# A minibinder against ribosomal RNA small subunit methyltransferase E

Our target is ribosomal RNA small subunit methyltransferase E from a Deltaproteobacteria bacterium, possibly just one domain of it: MEANTAMPRFFAEIHGSRAIIRGKDVSHIRGPLRMDIGERILVRDHTKGYVGIIRSIEHDRITVDIERKTPLVDRTKRTIRLGICMIALKDMDTIVRFATELGVSEIIPVVSSRSNIVRISSKRFERWQAIIMEAVKQCERKSIPVLYDVLVMDDFIRSSSIRWPYKYFGHKEGELSLVDIKHDDVGIIIGPEGGFTADEIDMFHDNAFIPVNMGKTTLRSITSAITAVAFLGI

We start from this 78-residue minibinder: MTAEELIDDFDEQYDFLFGGEFKKALKALKKMYRKGEKPPENPEDMFKQQGITSTDEKNFEVMKKIYKAIIEMLKELQ

Folding the sequences together gives this model.
Amino acid sequence: MEANTAMPRFFAEIHGSRAIIRGKDVSHIRGPLRMDIGERILVRDHTKGYVGIIRSIEHDRITVDIERKTPLVDRTKRTIRLGICMIALKDMDTIVRFATELGVSEIIPVVSSRSNIVRISSKRFERWQAIIMEAVKQCERKSIPVLYDVLVMDDFIRSSSIRWPYKYFGHKEGELSLVDIKHDDVGIIIGPEGGFTADEIDMFHDNAFIPVNMGKTTLRSITSAITAVAFLGI
Amino acid sequence: MTAEELIDDFDEQYDFLFGGEFKKALKALKKMYRKGEKPPENPEDMFKQQGITSTDEKNFEVMKKIYKAIIEMLKELQ
Repeated sequence: MEANTAMPRFFAEIHGSRAIIRGKDVSHIRGPLRMDIGERILVRDHTKGYVGIIRSIEHDRITVDIERKTPLVDRTKRTIRLGICMIALKDMDTIVRFATELGVSEIIPVVSSRSNIVRISSKRFERWQAIIMEAVKQCERKSIPVLYDVLVMDDFIRSSSIRWPYKYFGHKEGELSLVDIKHDDVGIIIGPEGGFTADEIDMFHDNAFIPVNMGKTTLRSITSAITAVAFLGI
Repeated sequence: MTAEELIDDFDEQYDFLFGGEFKKALKALKKMYRKGEKPPENPEDMFKQQGITSTDEKNFEVMKKIYKAIIEMLKELQ
């Protein structure tokens, strides 16, 4: 029996041949989706997808009998690493969501000289994690992006010098276009709306970051970040 | 920020990257927003309406992804 191809895939705890759905998805399945015992439902954990049949629906959980595996597939084979300089938290929420949907592999929020916000609460970090998980559920990607703690610029440069095999930064005077980047593991850092200072640009050059032309004028950081992930994920 | 400002940011970015094909979609979107019309949420419908054709399959897929993102961002502005 094939699952309904239009149904959403829900995160669940997988215990052998059984999956348990908890949290906000229980009320969503019961109410708006109006699903019932005996219907097929798609579930997943962090790495694997399954289809199963609803066995029970309780107030705080739904129990599913797993029928078979249904593979999760990423749409890009590339590893895309995004450094994003801290801007307004509402805009950061938006970047986190759309970068996840576009296939980003990791997100590093960075405090630059021109960032207005230098730290976030644990509650905001948890919100970003929740945004990532919801986006992963909706876009059906296999891999879950890693969200890093906020780094100051010096720490970011040290970390990326070890972890990023190909390192780029957005800069209007860059020699490369996004479409010219062909590596299968790439990292790019996007500055705040005010851009990077001359000292930061010098640090990038001194640490083998290559400038990438993001367009002729000062673009909003949201636009630049979304564009970078979209193009690198081709 | 306004819807028009958001659309203009993407227009400037994508004129540089895609030439003129995506610009047709963005101009139509801006006109619909100014008139209070609801734009197509499906990128294929917008692209068909505007006579936008693929010159490169990969670029066409990126155009669709970006269009979807723009629509979702515009919904959040309201």

The site centres on two target helices, one carrying Arg97, Phe98 and Leu102, the other Thr223, Ile226, Thr227, Ala230 and Phe231. Nearby loops contribute Met214, Arg220 and Ile234. The binder meets this surface with its helices 1 and 4. Every structure and binding outcome here is computed rather than measured.

## Around the target's Phe231, Ile234 and Arg220 loop

We begin in binder helix 4 with valine 62 to isoleucine, which leaves predicted affinity about the same. Both side chains rest against the target's Phe231 and Ile234. The extra carbon finds no new partner, and we keep valine.

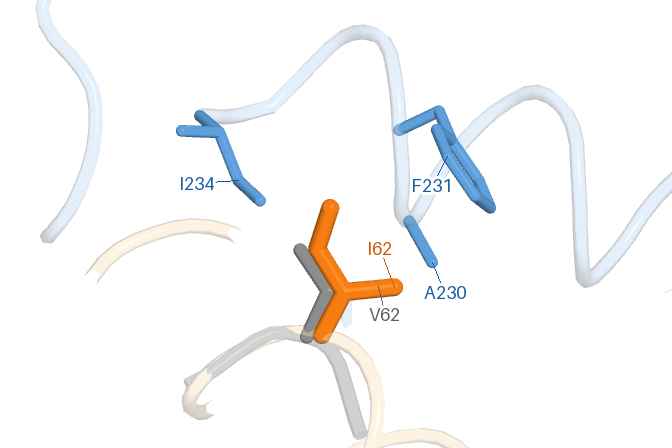
Valine 62 to isoleucine near the target's Ala230, Phe231 and Ile234, with the old side chain gray, the new one orange and target residues blue. Throughout, dashed lines are the polar contacts of just the one model drawn; the text goes by what most predictions agree on, which may be fewer bonds.

In helix 1, phenylalanine 16 to tyrosine is predicted to be tolerated, with no real gain. The ring still lies on the target's Asn213 and Gly215 and now reaches Lys216. Elsewhere, binder Val62 picks up target Ala230 while binder Met73 loses target Thr94. Phenylalanine stays.

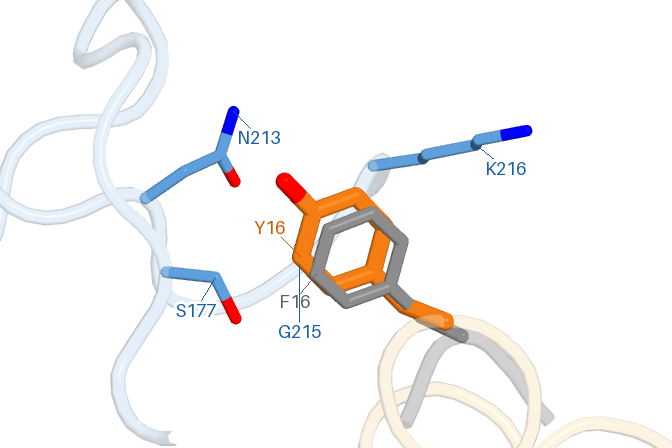
Phenylalanine 16 to tyrosine, with the target's Asn213, Gly215 and Lys216.

Next comes aspartate 9 to isoleucine, which underperforms in silico. The aspartate touches the target's Thr223 and forms a salt bridge with Arg220. Isoleucine cannot pair with that charge, a plausible cause, though the variant's placement is too uncertain to read its contacts.

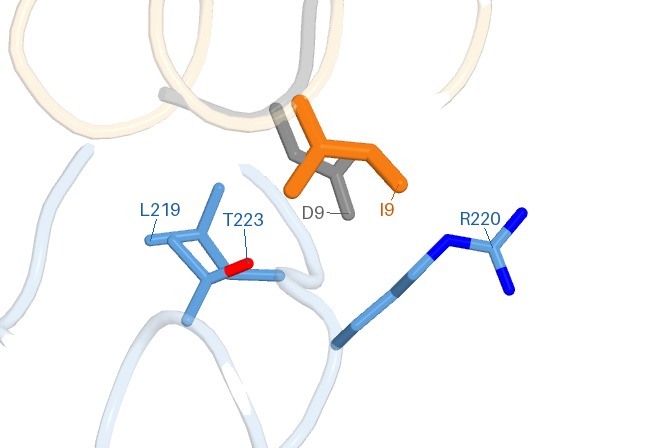
Aspartate 9 to isoleucine, laid onto the earlier design's pose, near the target's Leu219, Arg220 and Thr223.

With lysine 58 to methionine, in helix 4, the predicted effect is neutral. Either side chain leans on the target's Ile234, and binder Lys65 now joins in. Lysine's charge seems to add little here, and the mutation is not kept.

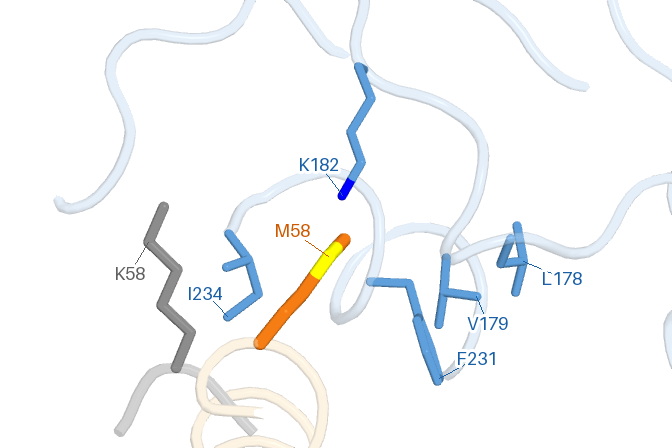
Lysine 58 to methionine among the target's Leu178, Val179, Lys182, Phe231 and Ile234.

Shortening an acid in helix 1, glutamate 5 to aspartate, performs about equally in silico. Glutamate forms a salt bridge with the target's Arg220. We cannot tell whether aspartate does too, because this variant has no reliable modelled pose. The starting sequence remains the best design so far.

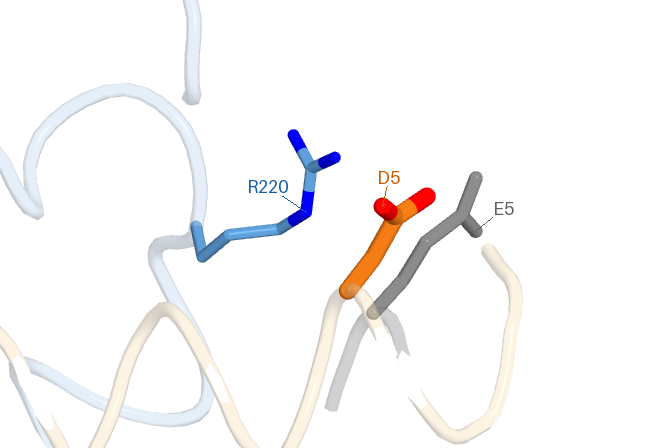
Glutamate 5 to aspartate beside the target's Arg220.

## The surfaces at the target's Phe98 and Thr223

Now take alanine 69 to isoleucine, in helix 4. Predicted affinity is much higher. Alanine's methyl group reaches only the target's Phe98, whereas isoleucine spans Phe98, Leu102 and Ile226, probably filling a hydrophobic space that was left open. The neighbours adjust: binder Val62 gains target Ala230, and binder Met73 gives up target Thr94, Ile222 and Ile226. This becomes the best design so far.

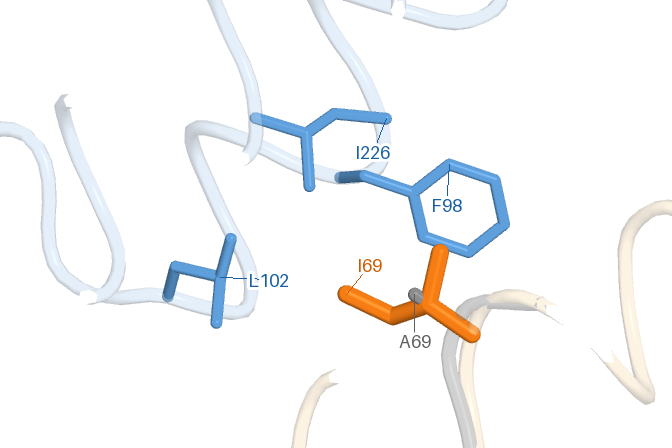
Alanine 69 to isoleucine, with the target's Phe98, Leu102 and Ile226.

On that background, aspartate 9 to phenylalanine is predicted to be severely damaging. An aromatic ring replaces the acid that pairs with the target's Arg220 and sits against Thr223. No trustworthy pose emerges, so we can only infer that the lost charge matters, perhaps compounded by bulk.

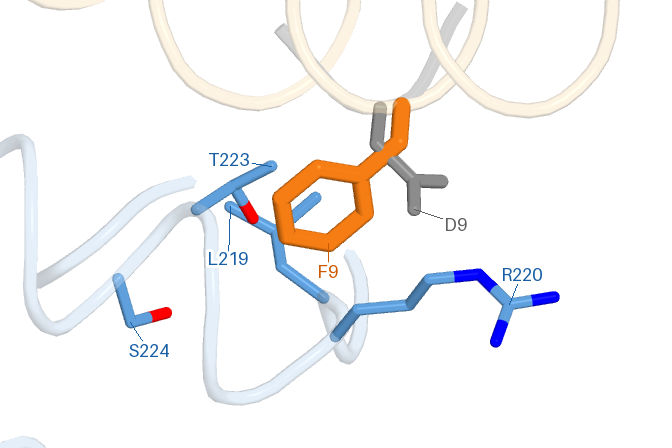
Aspartate 9 to phenylalanine, laid onto the earlier design's pose, near the target's Leu219, Arg220, Thr223 and Ser224.

For glutamate 5 to valine, predicted affinity hardly moves. In the current design the glutamate no longer holds a steady contact with the target, and valine makes none either. Its earlier salt bridge looks dispensable, though we leave glutamate in place.

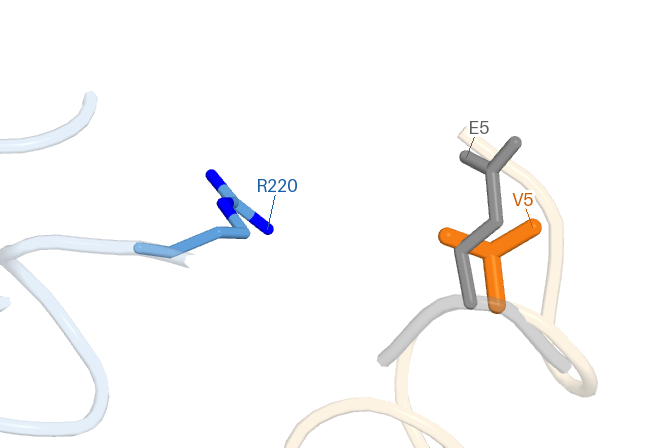
Glutamate 5 to valine, shown with the target's Arg220.

Back in helix 4, glutamate 72 to glutamine is predicted to be tolerated, without benefit. The amide keeps the contact with the target's Phe98 but drops the salt bridge to Arg97, while binder Lys58 comes near the like-charged target Lys182. Neither change seems to cost much. We retain glutamate.

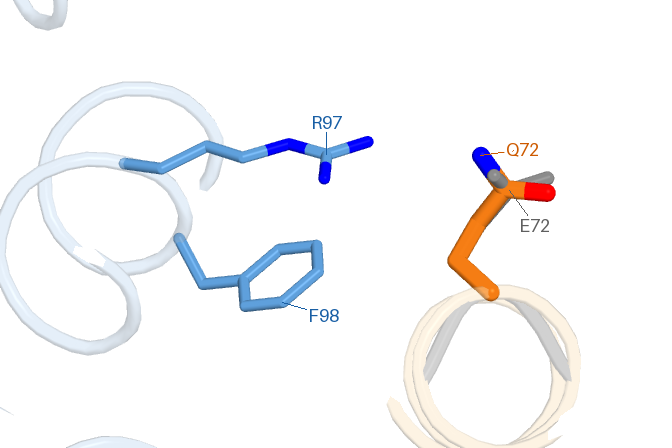
Glutamate 72 to glutamine beside the target's Arg97 and Phe98.

The following step is phenylalanine 10 to tyrosine, in helix 1, and its predicted effect is negative. Phenylalanine lies against the target's Thr223 and Ile226; tyrosine keeps only Thr223. A hydroxyl is costly to bury without a partner, which may be why the ring leaves the hydrophobic Ile226.

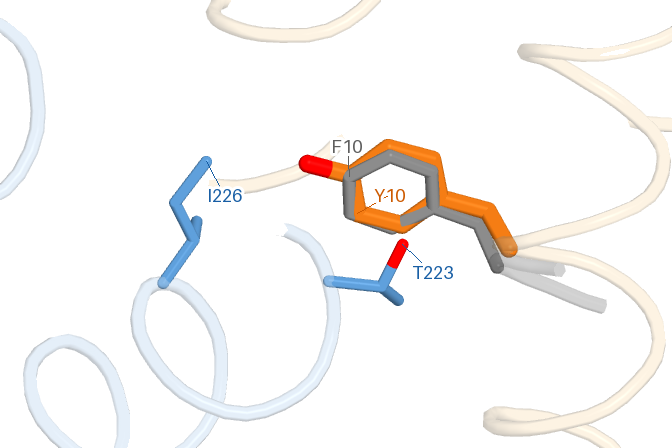
Phenylalanine 10 to tyrosine, with the target's Thr223 and Ile226.

Methionine 73 to glutamate, in helix 4, underperforms by a wide margin in silico. Methionine sits on the target's Phe98. Glutamate abandons that ring and forms a salt bridge with Arg220 instead. The new ion pair apparently cannot pay for placing a charge beside a hydrophobic patch, so the Ile69 design stands.

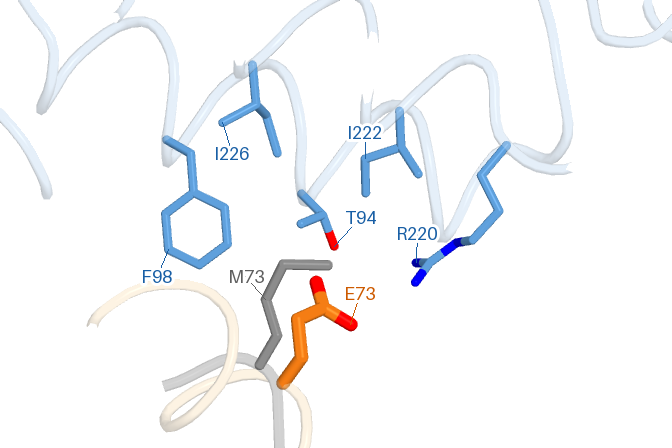
Methionine 73 to glutamate among the target's Thr94, Phe98, Arg220, Ile222 and Ile226.

## The flanks of the site, from the target's Ile234 to Arg97

We return to position 58 with lysine 58 to arginine, which outperforms the best design so far in silico. Lysine simply touches the target's Ile234. Arginine contacts both Phe231 and Ile234, and hydrogen-bonds to the backbone of Val179, Ile181, Phe231 and Ile234, despite approaching the target's positive Arg78. Binder Lys65 also gains target Ile234. Since lysine and methionine were interchangeable, the likely advantage is the guanidinium group's ability to donate hydrogen bonds in several directions. We carry Arg58 forward.

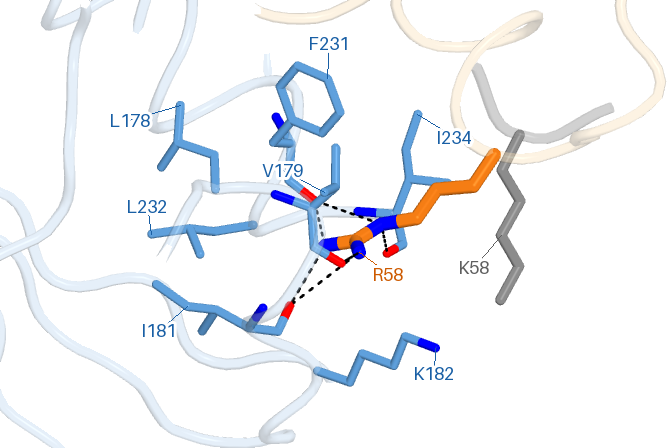
Lysine 58 to arginine among the target's Leu178, Val179, Ile181, Lys182, Phe231, Leu232 and Ile234.

At the other end of helix 4, glutamate 76 to lysine gives lower predicted affinity. A salt bridge with the target's Arg97 turns into two positive charges side by side. Lost attraction and added repulsion could both contribute.

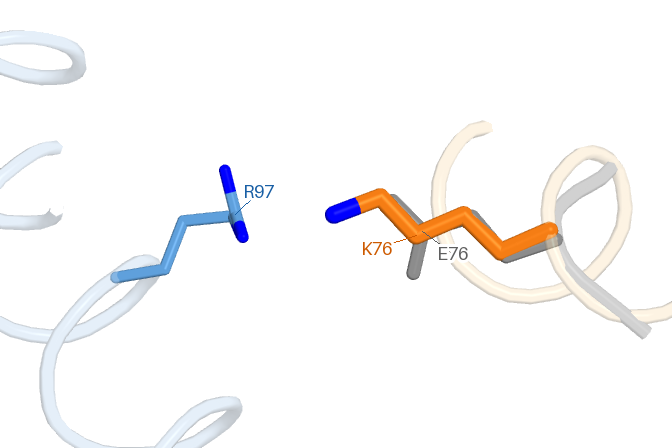
Glutamate 76 to lysine beside the target's Arg97.

Leucine 6 to histidine, in helix 1, is predicted to be damaging. Neither residue touches the target steadily, and the only new feature is binder Arg58 nearing target Lys182. The contacts offer no clear explanation, though leucine may support the binder's own fold.

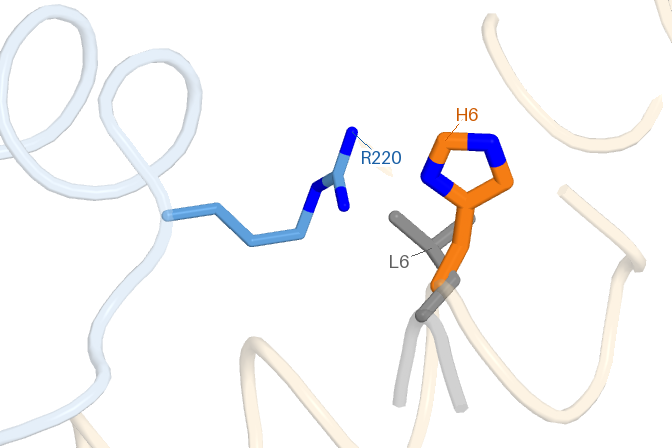
Leucine 6 to histidine, shown with the target's Arg220.

We try valine 62 to isoleucine again, now with Ile69 and Arg58 present, and the predicted effect is positive. Valine here touches the target's Ala230 and Phe231; isoleucine trades Ala230 for Ile234. Binder Met73 regains target Thr94 and Ile222, while binder Arg58 loses its backbone bonds to target Ile181 and Ile234. Helix 4 may be settling differently. A mutation that was neutral earlier is now kept, so its value evidently depends on the surrounding design.

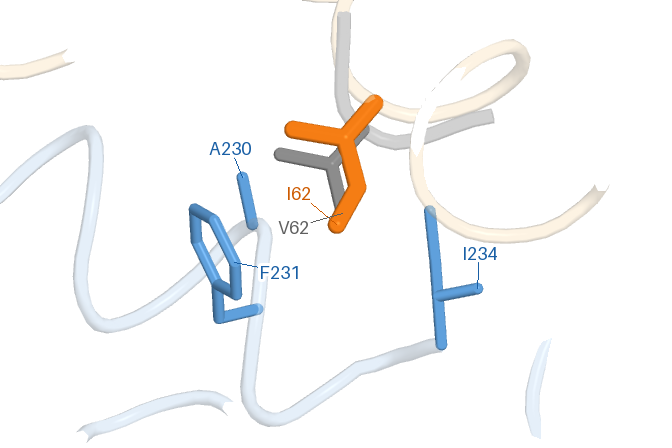
Valine 62 to isoleucine, with the target's Ala230, Phe231 and Ile234.

## The binding face of helix 1

With glutamine 13 to lysine, the design underperforms in silico. Glutamine hydrogen-bonds to the target's Met214 backbone and to Ser224, and lies against Thr223 and Thr227. Lysine holds on to Thr223 and Ser224 but loses Met214 and Thr227. This polar niche seems to suit a neutral amide, which can both donate and accept hydrogen bonds.

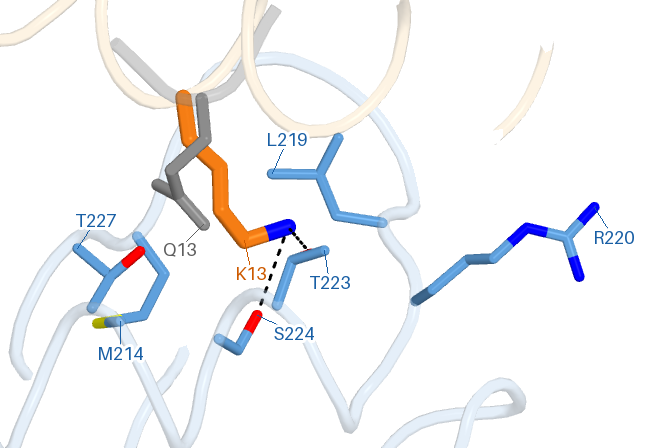
Glutamine 13 to lysine among the target's Met214, Leu219, Arg220, Thr223, Ser224 and Thr227.

For aspartate 9 to asparagine, predicted affinity is far lower. Aspartate touches the target's Arg220 and Thr223, while asparagine keeps only Arg220. The two are nearly the same size, so bulk cannot be the common problem at this position. Every replacement removes the negative charge near Arg220, which is the likeliest cause, even though the current design shows no steady salt bridge there.

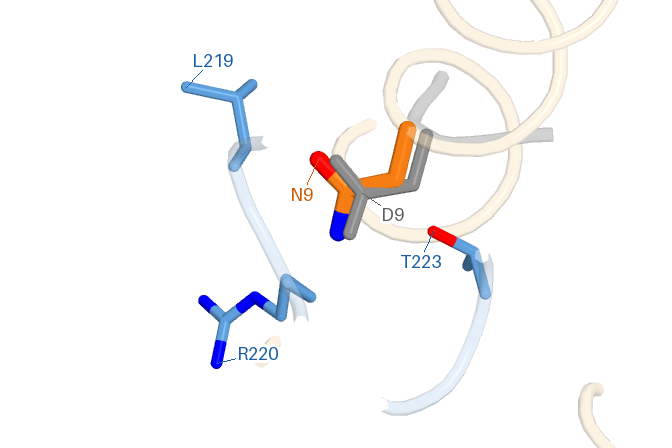
Aspartate 9 to asparagine near the target's Leu219, Arg220 and Thr223.

Further along the helix, phenylalanine 18 to leucine is predicted to be advantageous, and we keep it. Both residues rest on the target's Phe231, so the contacts do not explain the gain. A smaller, helix-friendly side chain may simply fit more comfortably.

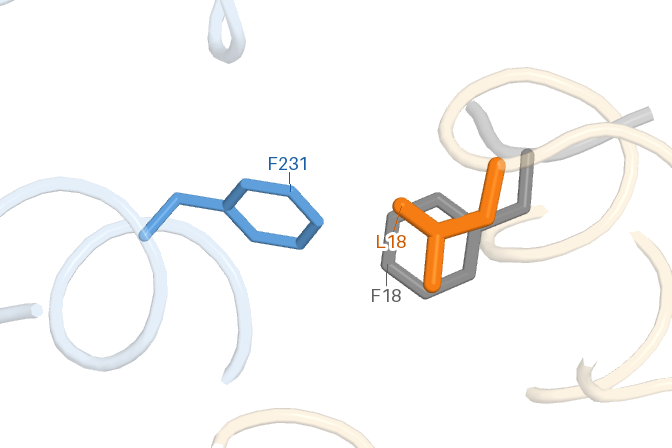
Phenylalanine 18 to leucine beside the target's Phe231.

## The interface as a whole

That gives us the best design overall: MTAEELIDDFDEQYDFLLGGEFKKALKALKKMYRKGEKPPENPEDMFKQQGITSTDERNFEIMKKIYKIIIEMLKELQ

It carries alanine 69 to isoleucine, lysine 58 to arginine, valine 62 to isoleucine and phenylalanine 18 to leucine. It far outperforms the starting design in silico, and its interface is modelled with confidence.

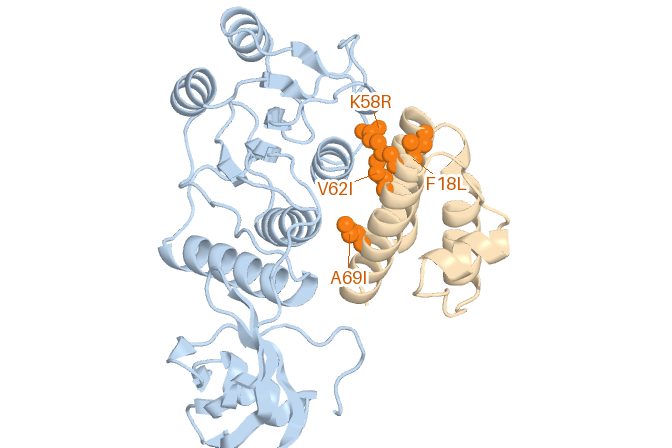
The whole final complex, with the target pale blue, the binder pale orange and the side chains that differ from the start as orange spheres.

So what does this target want? The predictions favor hydrophobic side chains along helix 4: above all isoleucine at binder position 69, against the target's Phe98, Leu102 and Ile226, with methionine at 73 beside it. Around the target's Phe231, they favor leucine at 18, arginine at 58 to reach the backbone and, once Ile69 and Arg58 are present, isoleucine at 62.

On the polar side, they favor aspartate at binder position 9 near the target's Arg220, glutamine at 13 for the Met214 backbone, and glutamate at 76 facing Arg97. Phenylalanine at 10 and leucine at 6 are worth preserving, while positions 5, 16 and 72 accept the substitutions tried. The changes to avoid, by these predictions, are removing the acid at 9, putting a charge at 73, adding a hydroxyl at 10, and placing lysine at 13 or 76.